# Reshaping a minibinder against a LAGLIDADG homing endonuclease

A phenylalanine on a target helix sits in the middle of this site, with both helices of a 63-residue minibinder closing around it. The target is a LAGLIDADG homing endonuclease from *Priestia koreensis*, possibly just one domain of it.

Target: MQYRMEIKKERLRDLILACLLAEGEIERGMDGELTLSVEMKCNVLSYLETYISEYDLGESTKMSAKRGQVKITSNDMEAIYASWYQGGFKIFSNRMNPKNMTFQAIILSLNLFGVRKYESLHLKTSIQKEKLPMLTHILRYHIGDVSIVPGQREIKIFNVVQLFGEHINQLTVMDSFYLFRFLSVHDRKKLRA

Starting binder: MSEEEEEEKEEFEKEMEEWMKFIIKKYLKRNNFSEEEAEEERERLEKIFIRIRKAQLKEAFEE

This is the structural model for those sequences.
């Protein structure tokens, strides 16, 4: 029981962080409750449905295929908001806090929101531009070489095959199944070698 | 669905299945499951994969 609850909490937190790394936003509603909202393309909604089902997150998530929107709630949302936001703006963190990003959340964000361009993965983010250098420092700790795309609030990971090859034994099976969409036949052959 | 589209779908499914088998084999080897545990885990993972494949095929070929 406690083991399942810990995994459920971790997977929900990873999902929240994955959305926040991208363009997800936490807002306080009229009832005073905090809710994360993010737009999601229909081609990844099926993966997210599988993630929610696998970790029993249905009570914390609402999906609207019609709107292309996901809403997430959590008992920890106040603490996450206090850490990630300043003055209503998403800043990632006001200090170097390793709890604001995990390896699992980064991979999940890339699978849900990443776009492959040639050898690289690109991730659009709504994090304040001035905080992106600090964000890239934390990302480099987890996944290696990243950069900021000038003028676009966008993170670039230089070599998708190298990233996944170096970390393939640390990826969840579900993330690994979903990687298929980013990989050419040639890439998959290299990774299996 | 045309014959060409059906062939594209079949090739896509074959490539997904090859990837799934690779990932499952790697995961089972990494975790040193007993023979019985490995079979149970394989069945669980194949059900997850079936859901992902079904949804991906639907979105790719039934727009």
């Amino acid at each position: 029981m406690q083991y399942r609850m810990e995994i459920k909490k971790e997977r929900l937190r990873d999902l929240i962080l994955a959305c926040l790394l991208a363009e997800g936003e936490i807002e306080r509603g009229m009832d005073g409750e905090l809710t994360l909202s993010v737009e999601m393309k229909c081609n990844v909604l099926s993966y997210l449905e599988t993630y929610i089902s696998e970790y029993d997150l249905g009570e914390s998530t609402k999906m609207s295929a019609k709107r292309g929107q996901v809403k997430i709630t959590s008992n920890d949302m106040e603490a996450i908001y206090a850490s990630w936001y300043q003055g209503g703006f998403k800043i990632f963190s006001n200090r170097m806090n390793p709890k604001n990003m995990t390896f699992q959340a980064i991979i999940l964000s890339l699978n849900l929101f990443g776009v492959r361009k040639y050898e690289s993965l690109h991730l659009k983010t709504s994090i304040q531009k001035e905080k992106l250098p600090m964000l890239t420092h934390i990302l480099r700790y987890h996944i290696g070489d990243v950069s900021i795309v000038p003028g676009q609030r966008e993170i670039k990971i230089f070599n998708v095959v190298q990233l996944f090859g170096e970390h393939i034994n640390q990826l969840t099976v579900m993330d690994s199944f979903y990687l298929f969409r980013f990989l050419s036949v040639h890439d998959r052959k290299k990774l299996r070698a | 669905m045309s014959e060409e589209e059906e062939e594209e779908k079949e090739e896509f499914e074959k490539e997904m299945e090859e990837w799934m088998k690779f990932i499952i084999k790697k995961y089972l080897k990494r975790n040193n499951f007993s023979e019985e545990e490995a079979e149970e885990e394989r069945e669980r993972l194949e059900k997850i994969f079936i859901r992902i494949r079904k949804a991906q095929l639907k979105e790719a070929f039934e727009e």

That phenylalanine is F177. Binder helix 1 runs past it between target F180 and I168, while helix 2 also faces target S46, T50 and E54. The structures are models, and every effect on binding comes from a calculation rather than an experiment. Each round modifies the best design so far, the reference.

## Round 1: F22W/A55I

Binder F22, in helix 1, lies against target I168 and R192; A55, in helix 2, just grazes target S46. The pair is predicted to bind more tightly and becomes the reference. W22 adds target L191, I55 settles against target S46 and Y47, and binder Q56 gains a hydrogen bond to the target's R181 backbone. Both larger side chains probably fill spare room, though their contributions cannot be separated.

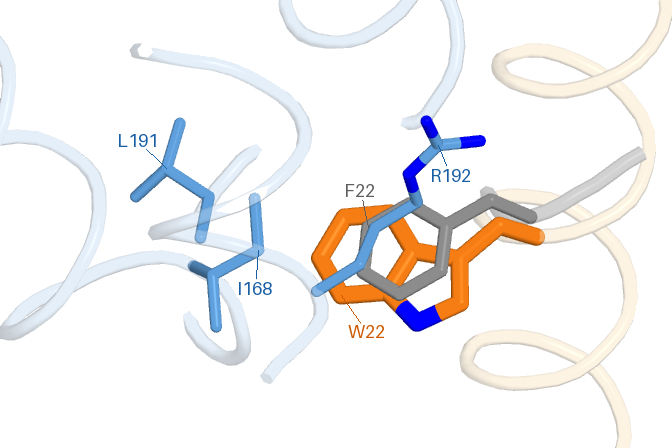
F22W beside target I168, L191 and R192, with the old side chain gray, the new one orange and target residues blue. The close-ups each come from a single predicted structure, whose polar contacts are dashed; a bond that most other predictions lack is treated as absent in the text.

## Round 2: R51K

Binder R51 rests against target T50 from helix 2. Predicted binding is essentially unchanged, and the reference stays. Lysine keeps the contact, suggesting that arginine's guanidinium adds little here.

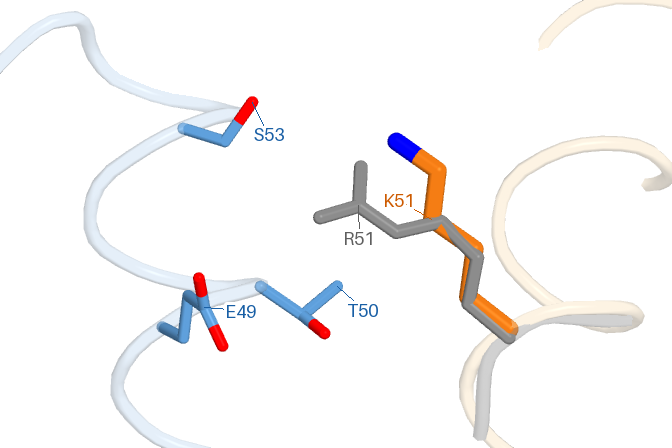
R51K with target E49, T50 and S53.

## Round 3: Y27R

In helix 1, binder Y27 covers target V173. The variant ties in silico and is not adopted. R27 still meets V173 and hydrogen-bonds to the target's L171 backbone. Elsewhere, binder E59 gains a hydrogen bond to target Y178 while Q56 loses its bond to R181, so gains and losses may cancel.

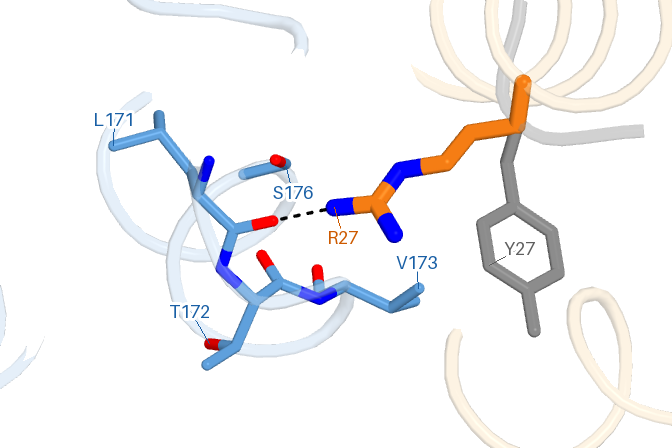
Y27R near target L171, T172, V173 and S176.

## Round 4: R44F/L45F/I55K/Q56N

Along binder helix 2, R44 forms a salt bridge with target E54, L45 touches V173, and I55 meets S46 and Y47. Binder Q56 lies against target Y178 and F180 and hydrogen-bonds to the F177 and R181 backbones. The set is predicted to diminish binding sharply and is dropped. F45 adds target F177, but F44 has no lasting partner, K55 loses Y47, and the shorter N56 only brushes F180. Helix 2 seems to loosen at both ends of its contact surface.

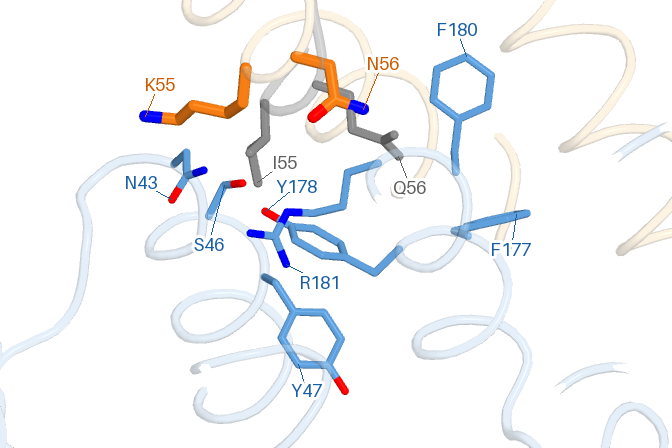
I55K and Q56N among target N43, S46, Y47, F177, Y178, F180 and R181.

## Round 5: W19K/R30K

Binder W19 nestles among target F180, L183, R188, L191 and R192 and hydrogen-bonds to the S176 backbone. Farther along helix 1, R30 bonds to the backbones of target I168, N169 and L171. The double lysine variant underperforms badly in silico and is discarded. It cannot be placed reliably on the target, so its contacts are unknown. Lysine plausibly replaces neither a broad indole nor a guanidinium's spread of hydrogen-bond donors.

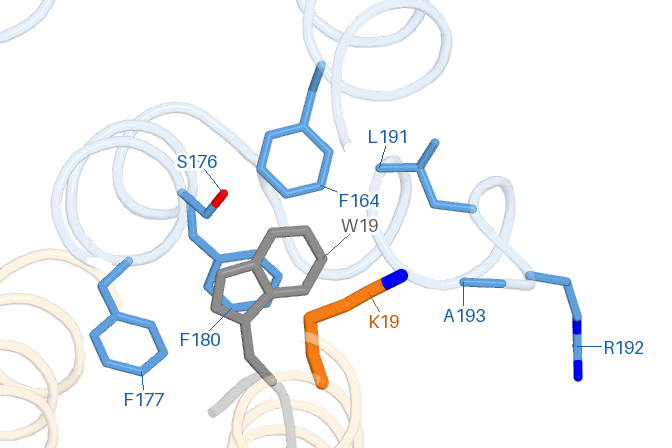
W19K with target F164, S176, F177, F180, L191, R192 and A193.

## Round 6: Q56L

Binder Q56 makes its backbone hydrogen bonds beside the target's Y178 and F180 rings. Leucine is predicted to boost binding, giving a new reference. L56 gives up those bonds and fits against target Y178, F180 and R181. This isolated substitution suggests that covering the aromatic patch is worth more than the amide's polar contacts.

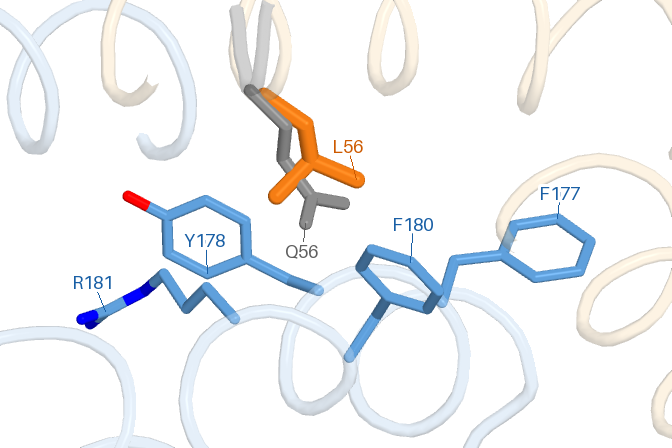
Q56L against target F177, Y178, F180 and R181.

## Round 7: W19I/K26F/Y27V/R51T

Binder W19 occupies its pocket, while K26, Y27 and R51 touch target I168, V173 and T50, respectively. Predicted binding is much weaker, so the reference stands. I19 loses the S176 hydrogen bond and target L183 and L191, and V27 leaves V173; F26 and T51 keep their partners. The underfilled pocket is a likely cause, though not an isolated one.

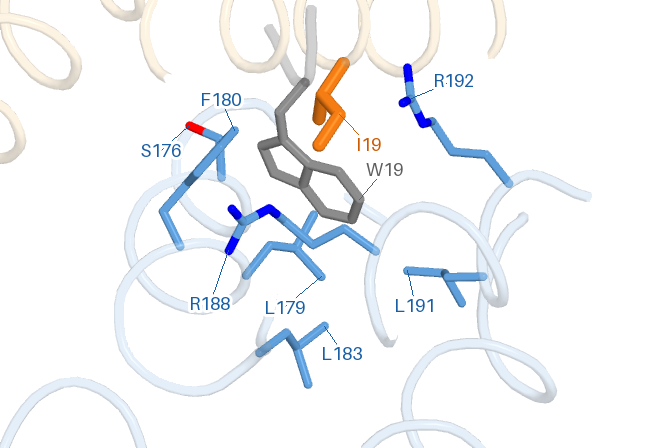
W19I amid target S176, L179, F180, L183, R188, L191 and R192.

## Round 8: E15H/I23V

On helix 1, binder E15 touches target F180 and V185 and pairs with R188; I23 lies over target S176 and F177. Computed binding holds level, and neither substitution is kept. H15 retains F180 and V185 without the salt bridge, and V23 keeps both neighbors. That charge pair therefore looks dispensable.

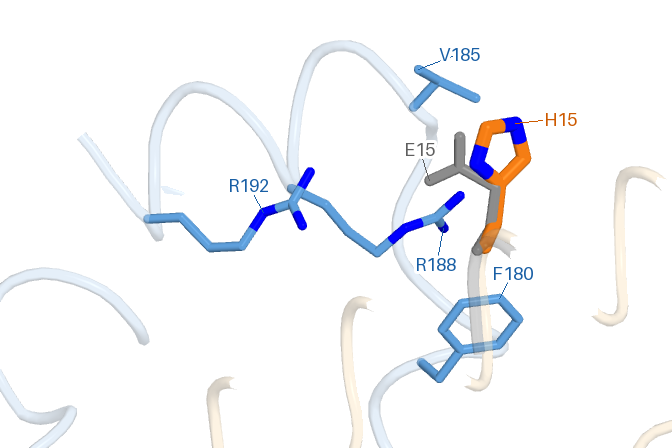
E15H near target F180, V185, R188 and R192.

## Round 9: M20Y/K26H/F49W/R51Y

Binder M20 and F49 flank target F177 from opposite helices, while K26 meets I168 and R51 meets T50. The combination makes no real difference in silico and is set aside. Y20, H26 and W49 keep the same partners, and Y51 only skims T50. The added rings apparently find no new surface to bury.

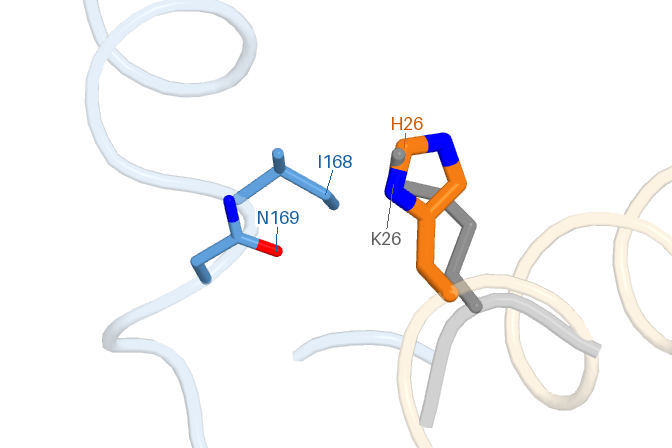
K26H beside target I168 and N169.

## Round 10: E15M/K26S/R30L/R51T

Binder E15 pairs with target R188, K26 touches I168, R30 bonds to the backbone around N169, and R51 touches T50. This variant is predicted to bind more weakly and is rejected. M15 and T51 stay in contact, but the salt bridge goes, S26 falls short of the target, and L30 cannot make side-chain hydrogen bonds. Since round 8 tolerates losing the bridge, positions 26 and 30 are likelier culprits.

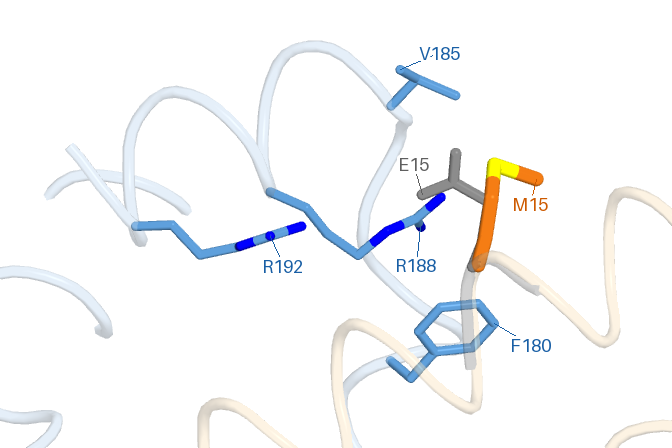
E15M with target F180, V185, R188 and R192.

## Round 11: M20W/W22D/I23L/I52M

Binder M20 and I23 border target F177, W22 covers I168, L191 and R192, and I52 sits among Y47, M174, F177 and Y178. A large loss of binding is predicted, leaving the reference in place. W20, L23 and M52 each gain a neighbor, but D22 makes no persistent contact. A short carboxylate probably cannot substitute for a ring on that greasy surface.

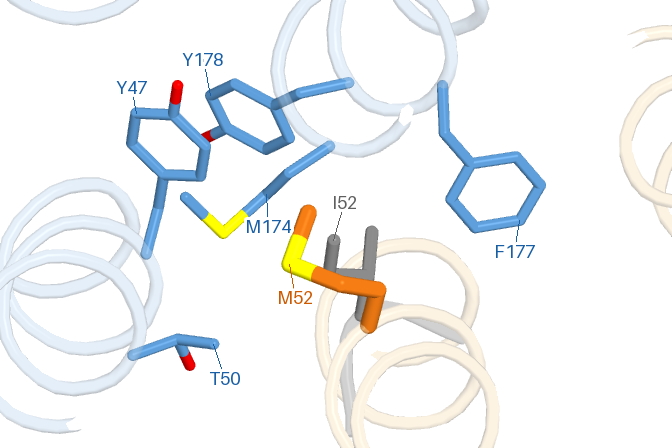
I52M among target Y47, T50, M174, F177 and Y178.

## Round 12: E15M/I55F

Binder E15 has its salt bridge to target R188, and I55 contacts target S46 and Y47. The pair is predicted to bind far more weakly and is not retained. M15 loses R188, F55 loses Y47, and binder E59 leaves target N43. The phenyl ring may be too bulky here, but it is never tried alone.

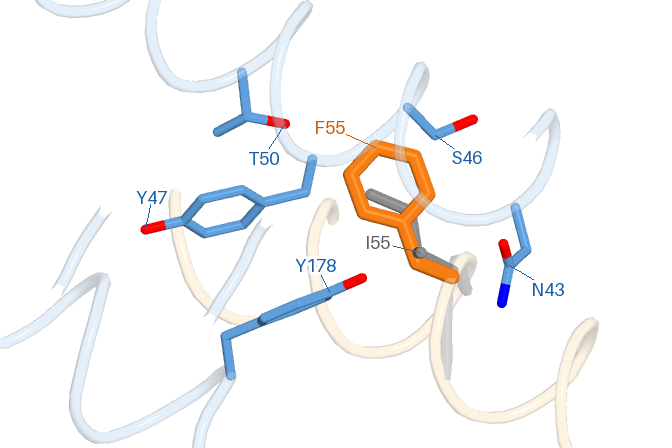
I55F near target N43, S46, Y47, T50 and Y178.

## Round 13: E10K/F12Y/I23V/F49Q

Binder E10, early in helix 1, has no regular target partner. F12 touches target F180, I23 covers S176 and F177, and F49 also meets F177. Together the substitutions outperform the reference in silico and replace it. K10 remains unengaged, the others keep their partners, and binder I55 even loses target Y47. The contacts do not explain the gain.

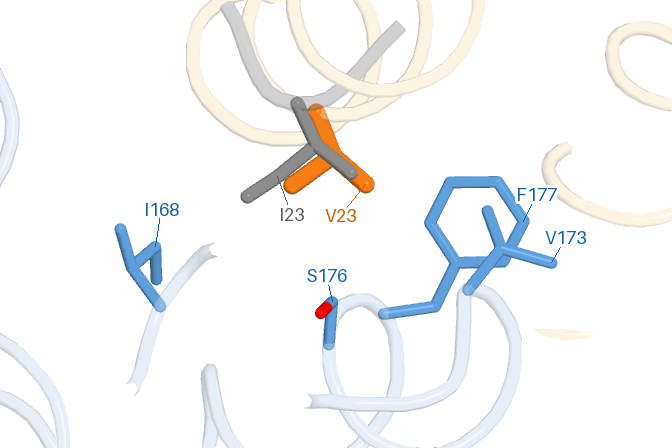
I23V with target I168, V173, S176 and F177.

## Round 14: Y12W/W22G/R30M/I48F

Binder Y12 touches target F180, W22 covers I168, L191 and R192, R30 holds its backbone bonds, and I48 contacts M174 and F177. Modelled binding drops steeply, and the reference is unchanged. W12 keeps F180 and F48 adds target E54, but G22 leaves its patch uncovered and M30 loses the hydrogen bonds. Binder W19 also loses target L179 and R192, hinting that the two tryptophans support each other.

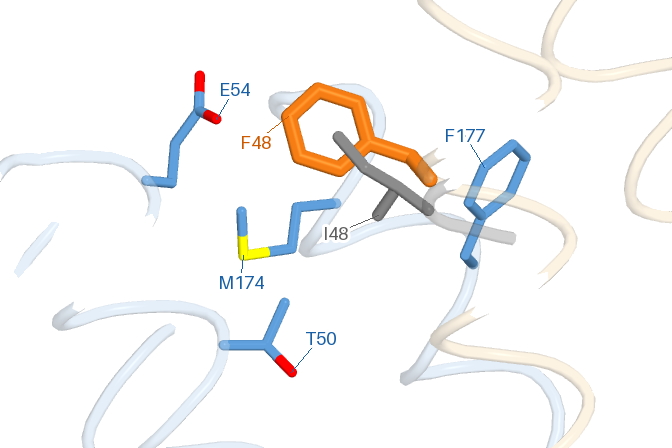
I48F beside target T50, E54, M174 and F177.

## Round 15: M16F/V23S/R30L/I52F

Binder M16 lies on target F180, V23 and I52 border F177, and R30 reaches the backbone around N169. This set underperforms in silico and is left behind. F16 keeps F180, S23 hydrogen-bonds to target S176, and F52 adds T50. These gains may not repay the loss of R30's bonds, or a serine may be too polar beside F177.

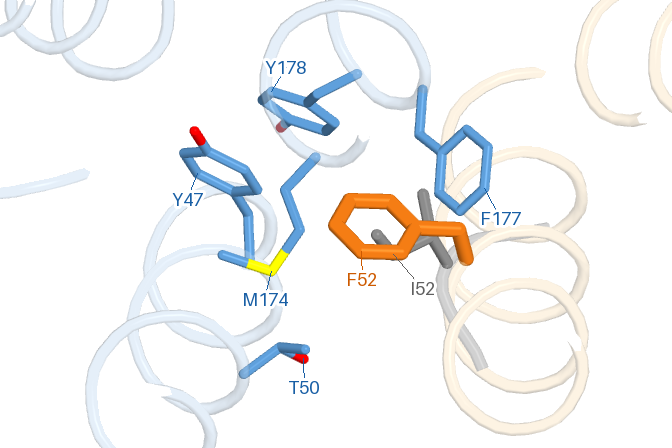
I52F within target Y47, T50, M174, F177 and Y178.

## Round 16: E18I/I48L

Binder E18, on helix 1, forms a salt bridge with target R192, and I48 touches target M174 and F177. Predicted binding is about the same, so the reference remains. I18 trades the bridge for nonpolar contact with R192, and L48 keeps both partners. Both exchanges seem roughly even.

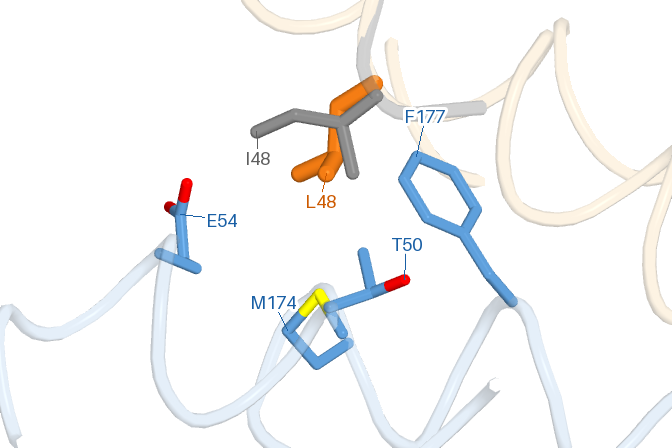
I48L with target T50, E54, M174 and F177.

## The resulting design

The best design comes from round 13 and carries E10K/F12Y/F22W/I23V/F49Q/A55I/Q56L. It is predicted to bind much more tightly than the start, with a confidently modelled interface.

Final binder: MSEEEEEEKKEYEKEMEEWMKWVIKKYLKRNNFSEEEAEEERERLEKIQIRIRKILLKEAFEE

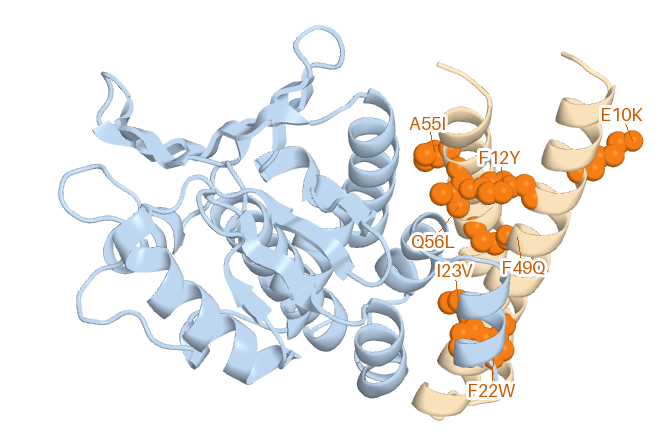
The final complex, with the target pale blue, the binder pale orange and side chains differing from the start as orange spheres.

## What this target wants

The predictions favor a largely hydrophobic face around target F177, built from binder M20, V23, I24, I48 and I52. Enlarging these side chains brings no evident gain. The clearest single preference is leucine at binder 56, against target Y178, F180 and R181.

They also favor tryptophans at binder 19 and 22, covering the surface around target L191 and R192, and arginine at 30 to bond with the backbone of target I168, N169 and L171. Every variant that removes one of these fares worse, although always with other substitutions present. Avoid small side chains or charges in place of either tryptophan.

At binder 55, isoleucine appears preferable to lysine or phenylalanine. Positions 27, 49 and 51 accept some variety, and the salt bridges from binder 15 and 18 look individually optional. Added contacts alone are a poor guide: the models favor keeping the tryptophan patch filled and the backbone bonds of binder R30 intact.